# Reading a minibinder's interface with GroES

The target is the co-chaperonin GroES from Actinomycetota, the lid of the protein-folding chamber GroEL.

Target sequence: MKLKPLFDNIVVKPAKAEEQTKSGLIIPDTAQEKPKQGEVIAVGDGRWDDEGEKRVPMDVKVGDKVIYKEWGKTSVKIDGEEYFIMSQGDVLAIIEQ

The starting design is a helical minibinder of 94 residues: SNRSFEEYERELAELAKRSAEEVKTFELFLFRLAVLFKRAARSPRLTLEEKRRLIELVIEYTRKYRKKFEDDISDEGFEIALKVFKNNLEKYLQ

Backbone model:
Amino acid sequence: MKLKPLFDNIVVKPAKAEEQTKSGLIIPDTAQEKPKQGEVIAVGDGRWDDEGEKRVPMDVKVGDKVIYKEWGKTSVKIDGEEYFIMSQGDVLAIIEQ
Amino acid sequence: SNRSFEEYERELAELAKRSAEEVKTFELFLFRLAVLFKRAARSPRLTLEEKRRLIELVIEYTRKYRKKFEDDISDEGFEIALKVFKNNLEKYLQ
Repeated sequence: MKLKPLFDNIVVKPAKAEEQTKSGLIIPDTAQEKPKQGEVIAVGDGRWDDEGEKRVPMDVKVGDKVIYKEWGKTSVKIDGEEYFIMSQGDVLAIIEQ
Repeated sequence: SNRSFEEYERELAELAKRSAEEVKTFELFLFRLAVLFKRAARSPRLTLEEKRRLIELVIEYTRKYRKKFEDDISDEGFEIALKVFKNNLEKYLQ
């Protein structure tokens, strides 16, 4: 099943704790406050402007690796896999390589 | 606005019915209801409980008119979208 987020929402596949530890960013014993990281797998068409006439372009795109706020996301489970849906405004940073 | 809860309730019912007849997509239907709710959420006349009740009414009307959008969104997509939408409406009360 593929999700099409509405408005300015995005679908994020969260990084597993093992993957974050493997990168050297988090030591497992001290990872109580792990950064929230994930990959964007879907993006909406953008929120409507105040007049309801035009879409505001999305800044986040499919494939971006992002750090996001701990609160304000909605968890969904699809075929046994957990995803988060959030507004792009809840993205704190896009991780560049 | 000086509108009471009962006035917002009636306006919401009318808006939902009209929107179900006029708009072609589920997203536009939700957008119209969200615009009305945002106005109510800023109201100094409504209590927090009344604002929460309006959220529940928005959800009830969205379910009432579900069938109008069955070609636009699947049952699974609808439930996920509605969960996200409800959470977003609740943010206006914080």

Its site has two parts. Binder helix 2 lies against target loops bearing L6, F7, W48 and R55, while helix 4 runs from the target's N-terminus past T74, V76 and I85 to D90. All structures and changes in binding here come from computation, not measurement. Every substitution is in the binder, made on the running best.

## Helix 2 at the target's F7 and W48

Q: Do E27D, F31H and V84E make the binder bind the target better?

A: No, predicted binding is far worse, and the complex cannot be modelled reliably. Binder E27 starts against target L6 and F7, hydrogen-bonded to the F7 backbone and salt-bridged to R55. Aspartate may be too short for this. Binder F31 also loses its phenyl ring, and V84E puts a charge beside target I85, so the cause is uncertain.

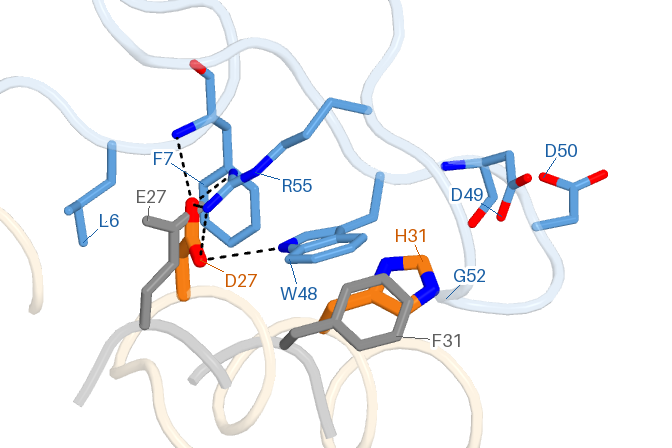
E27D and F31H near target F7, W48 and R55, with old side chains gray, new ones orange and target residues blue. The close-ups each come from a single predicted structure, whose polar contacts are dashed; the discussion ignores those that don't recur across predictions.

Q: Would E27Q with A81W help or hurt the interaction?

A: Hurt, and badly, in the prediction. No trustworthy complex emerges. Glutamine keeps glutamate's length but cannot form the salt bridge with target R55. Tryptophan may also crowd a spot where alanine only grazes target L6.

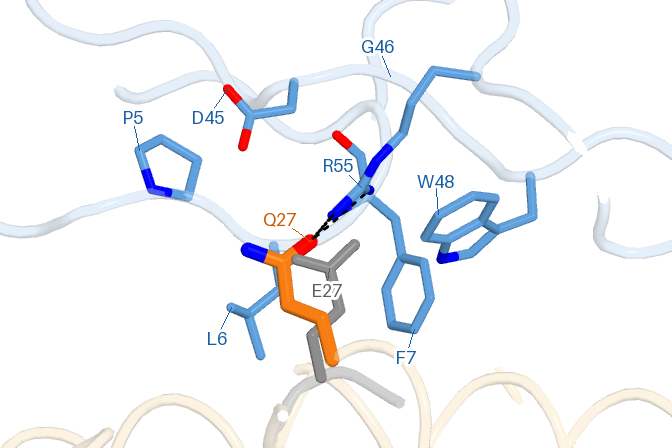
E27Q near target L6, F7 and R55.

Q: True or false: relative to the running best, N2R, F31H and G77Q would favor binding.

A: True, as predicted, and this becomes the running best. Binder F31 rests against target F7, W48 and G52. Histidine keeps the aromatic contacts, trades G52 for D50 and hydrogen-bonds to the D49 and D50 backbone. Binder Q77 reaches the backbone of target K2, which glycine does not, while position 2 stays off the interface. Either new polar contact could contribute.

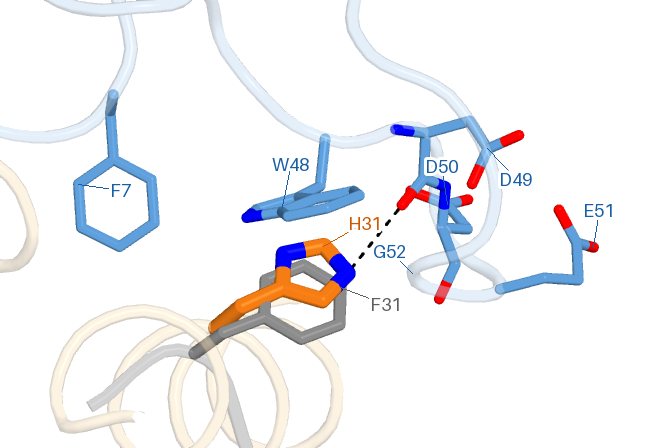
F31H beside target F7, W48, D49 and D50.

## Helix 4 and the loops across the site

Q: Will the target be bound less tightly after L28Y, V84W and N87Q?

A: Yes, much less tightly, the prediction says. Binder Y28 stays on target W48 and bonds to the G52 backbone, and Q87 bonds to target T74. But W84 abandons valine's place against target T74 and I85 for F7 and N9. Hydrogen bonds from binder E27 to target W48 and binder H31 to target D49 vanish, suggesting that the added bulk disturbs the fit.

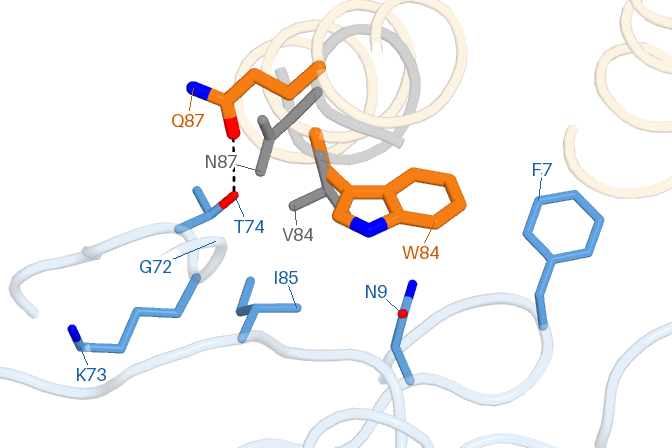
V84W and N87Q near target F7, N9, T74 and I85.

Q: Is the E27Y, E76L variant an improvement over the running best?

A: No, it is a large predicted step backward, with no dependable placement. Tyrosine removes the charge paired with target R55 and may be too bulky beside F7. Leucine replaces a glutamate lying against target M1, and its share is unknown.

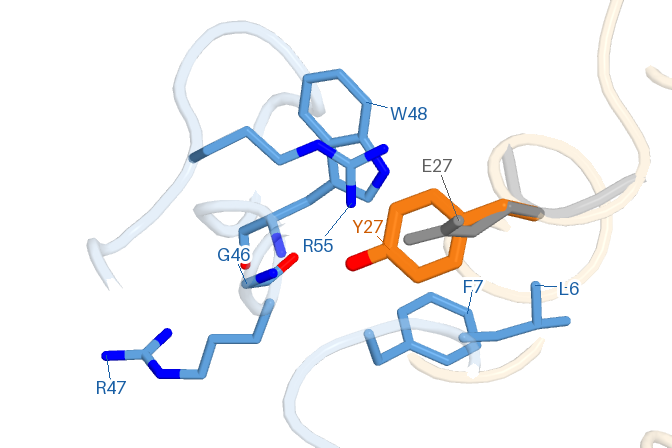
E27Y laid onto the earlier design's pose, near target F7, W48 and R55.

Q: Do H31Y and I59L improve binding?

A: No, computed binding goes down. Binder Y31 touches target F7, W48 and G52, as phenylalanine does, but lacks histidine's bonds to the D49 and D50 backbone. Binder E27 also loses its bond to target W48. Position 59 is away from the target, so histidine's hydrogen bonding is the likelier loss.

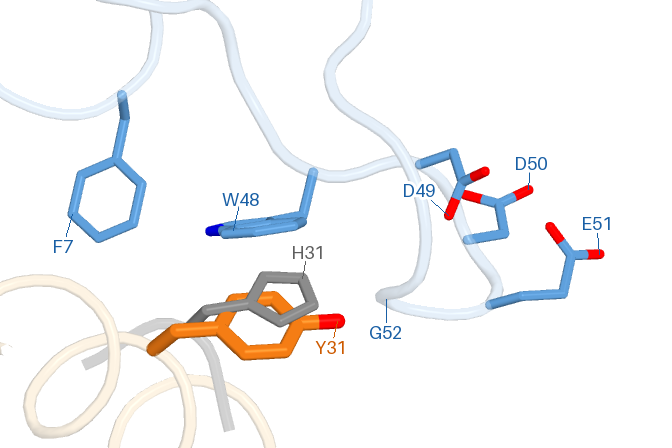
H31Y beside target F7, W48, D50 and G52.

Q: Would L28A, H31N and K83A help or hurt?

A: Hurt, by a wide predicted margin. The alanines give up leucine's contact with target W48 and lysine's with target T74. Binder N31 still meets target F7 and W48 but, though polar, makes neither backbone bond. The thinner interface probably reflects several losses together.

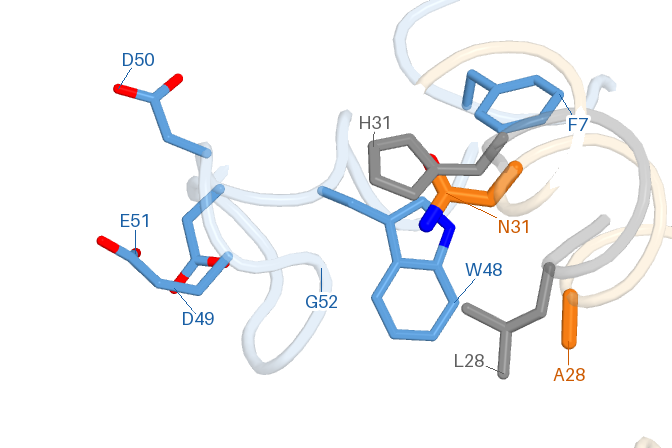
H31N and L28A near target F7, W48 and D50.

Q: True or false: E27K would favor binding.

A: False; it is predicted to disfavor binding strongly, leaving the binder's position unresolved. This lone substitution shows that position 27 matters. Lysine probably repels target R55 and cannot accept a backbone hydrogen bond as glutamate can.

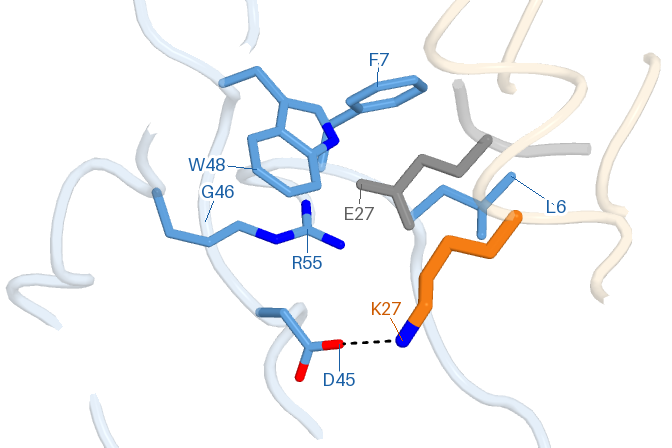
E27K near target F7, D45 and R55.

Q: Will E7R, V84I and K91R loosen the hold on the target?

A: Yes, the modelled hold is weaker. Binder I84 keeps valine's contacts with target T74 and I85, and position 7 remains off the interface. Binder R91 retains the salt bridge to target D90 but leaves G72 and approaches the positive K69. That repulsion may count, as may the lost bond between binder E27 and target W48.

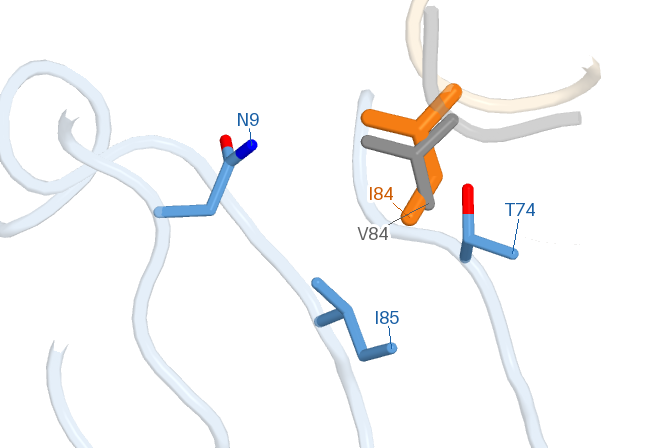
V84I near target N9, T74 and I85.

## Binder positions 27 to 30 and their helix 4 partners

Q: Is the L28I, L30M, K83Q variant an improvement?

A: No, it is a big step backward in the calculation, which finds no convincing complex. The binder's L28, L30 and K83 lie against target W48, F7 and T74, respectively. The replacements at 28 and 30 remain hydrophobic, so shape may matter, though the loss of lysine clouds that reading.

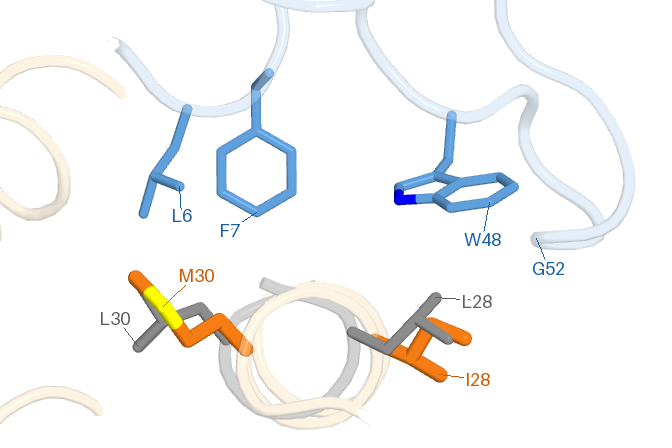
L30M and L28I near target L6, F7 and W48.

Q: Do E27S and K83P make the binder bind better?

A: No, predicted binding is far worse and the docking uncertain. Serine lacks the reach and charge to pair with target R55. Proline replaces the lysine against target T74 and tends to break helices, so either could be responsible.

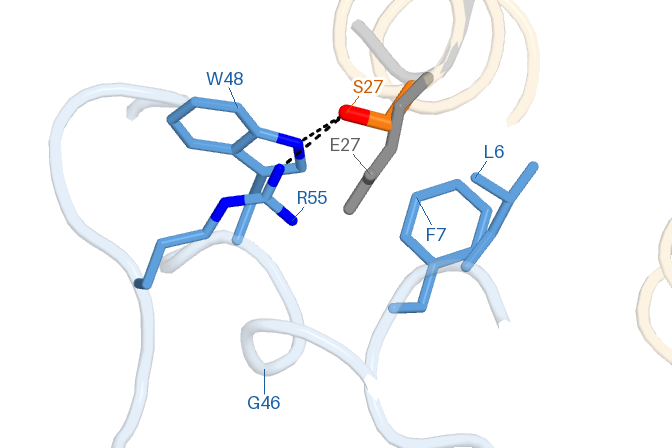
E27S near target F7, W48 and R55.

Q: Would L28M with N88Q help or hurt?

A: Help, according to the prediction, and both are carried forward. Binder M28 keeps leucine's contact with target W48 and extends to G52, perhaps because its unbranched chain follows the surface better. Binder Q88 brushes target S87 as well as N9. The bond from binder E27 to target W48 disappears, so it seems dispensable.

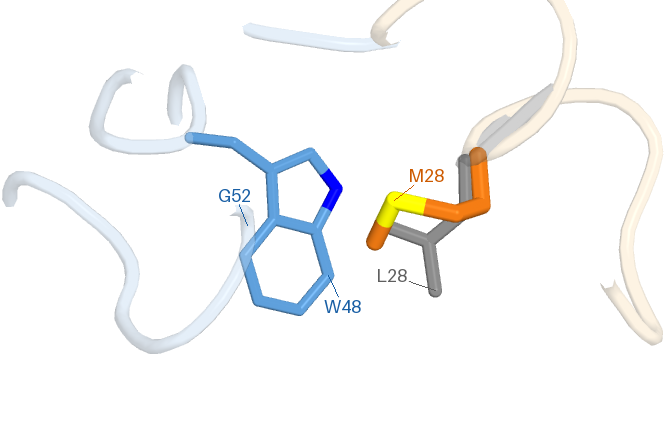
L28M beside target W48 and G52.

Q: True or false: M28E, L30A and E76D would favor binding.

A: False; they are expected to disfavor it sharply, and no reliable arrangement is found. Glutamate puts a charge against target W48, alanine withdraws bulk from target F7, and aspartate shortens the side chain meeting target M1. Any could weaken the packing.

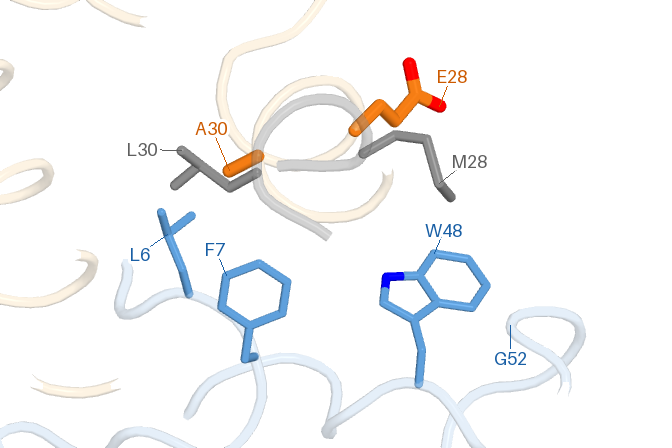
L30A and M28E near target F7, W48 and G52.

Q: Will the target be bound less tightly after L30V?

A: Yes, far less tightly as modelled, with no credible bound structure. Binder L30 rests against target F7. Valine is hydrophobic too, but shorter and less suited to a helix, so this single change suggests a need for leucine's particular shape.

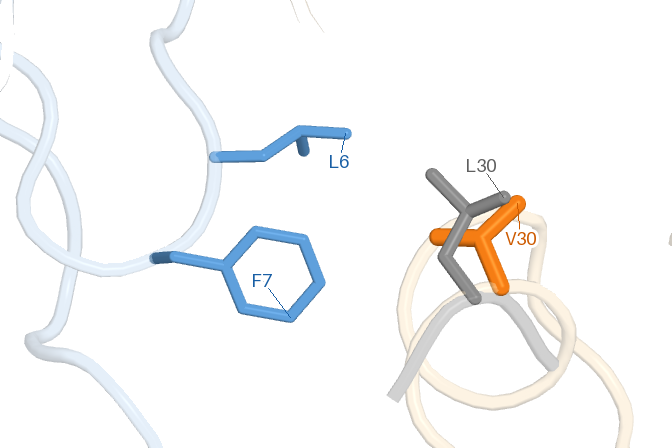
L30V beside target L6 and F7.

Q: Is the E21R, M28L, Q88N variant an improvement?

A: No, it is a predicted step backward. Binder L28 keeps target W48 but loses G52, and N88 no longer grazes target S87. Position 21 makes no lasting contact. This supports the M28 and Q88 pair without separating them.

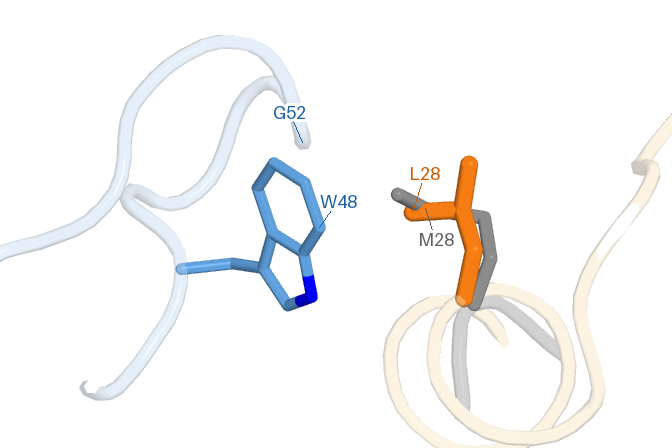
M28L beside target W48 and G52.

Q: Do M28L, K83E and Q88N strengthen binding?

A: No, computed binding falls. Binder E83 still lies against target T74, and N88 gains a hydrogen bond to target N9. However, L28 only skims target W48 and G52, and binder N87 loses its bond to the target's G72 backbone. These losses may outweigh the new bond.

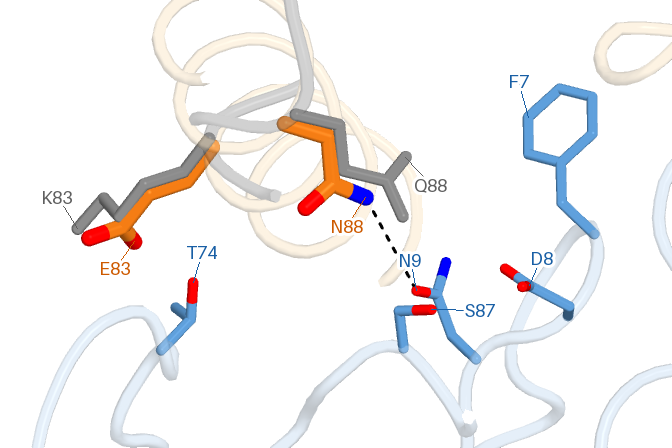
K83E and Q88N near target N9, T74 and S87.

Q: Would E27S with E76K help or hurt?

A: Hurt, heavily, in the prediction. Binder S27 bonds to target W48 but surrenders glutamate's contacts with L6, F7 and R55. Binder K76 still touches target M1, yet binder I80 leaves target V76 and binder N87 releases target G72. Both helices appear less well seated.

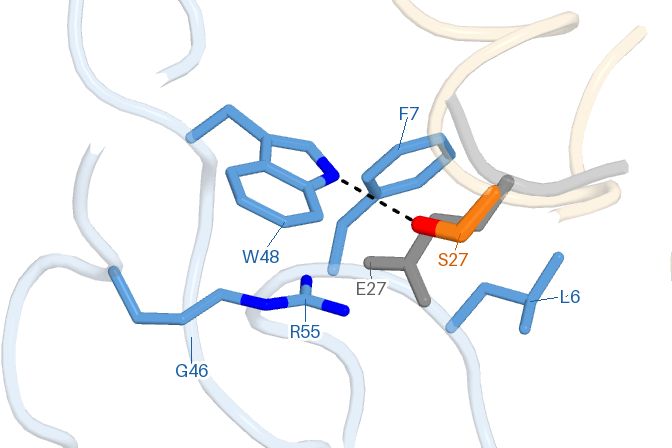
E27S near target L6, F7, W48 and R55.

## Along the face of helix 2

Q: True or false: A34Y would favor binding.

A: True, by prediction, and it joins the running best. Neither alanine nor tyrosine steadily touches the target, but binder K38 gains a salt bridge to target D50. The effect seems indirect, and the contacts do not reveal how tyrosine brings it about.

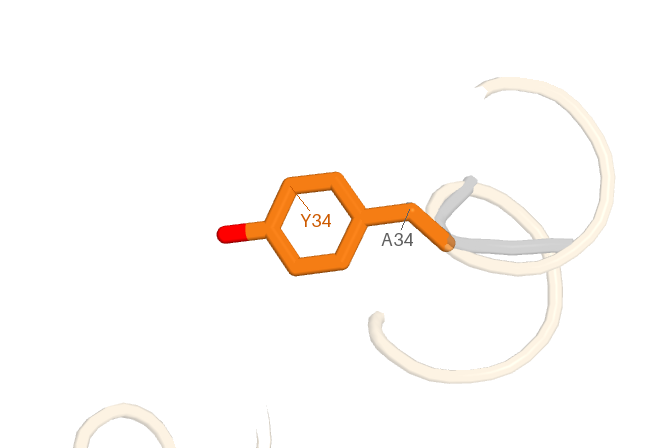
A34Y, with no target residue close enough to be drawn.

Q: Will the target be bound less tightly after E27M and A81D?

A: Yes, much less tightly in the calculation, which cannot place the binder with confidence. Methionine has length but no charge for target R55, and is a poor partner for the F7 backbone. Aspartate adds a charge near hydrophobic target L6, which may also cost.

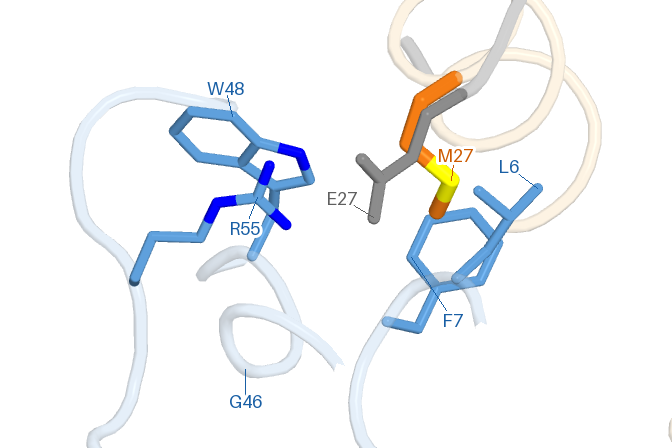
E27M laid onto the earlier design's pose, near target L6, F7 and R55.

## The whole interface

The best design carries N2R, L28M, F31H, A34Y, G77Q and N88Q. It is predicted to bind far better than the start, through a confidently modelled interface.

Final sequence: SRRSFEEYERELAELAKRSAEEVKTFEMFLHRLYVLFKRAARSPRLTLEEKRRLIELVIEYTRKYRKKFEDDISDEQFEIALKVFKNQLEKYLQ

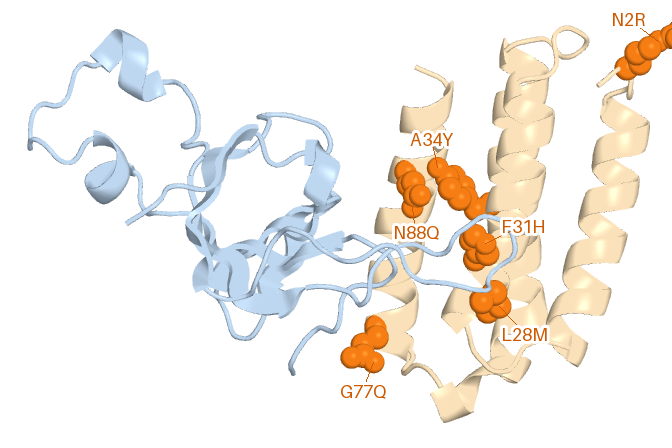
The final complex, with the target pale blue, the binder pale orange and side chains that differ from the start as orange spheres.

On helix 2, the predictions favor glutamate at 27, joining the target's F7 backbone and R55. Every variant replacing it fares far worse, although only E27K is tested alone. Around it, they favor hydrophobic cover for target L6, F7 and W48 from binder F26, M28 and L30. Histidine at 31 combines ring packing with bonds to the target's D49 and D50 backbone, and tyrosine at 34 accompanies a salt bridge from binder K38 to target D50.

On helix 4 the evidence is less direct, because substitutions come in groups. The favored design sets binder I80 against target L3 and V76, and compact V84 against target T74 and I85. Binder E76 and K83 lie along target M1 and T74, binder Q77 and N87 bond to the target's K2 and G72 backbone, and binder K91 pairs with target D90.

The predictions argue against removing or reversing the charge at 27, shortening L30, or replacing H31 with a side chain that misses the target's loop backbone. More tentatively, they disfavor charge or large rings at 28, 81 and 84, and proline within helix 4.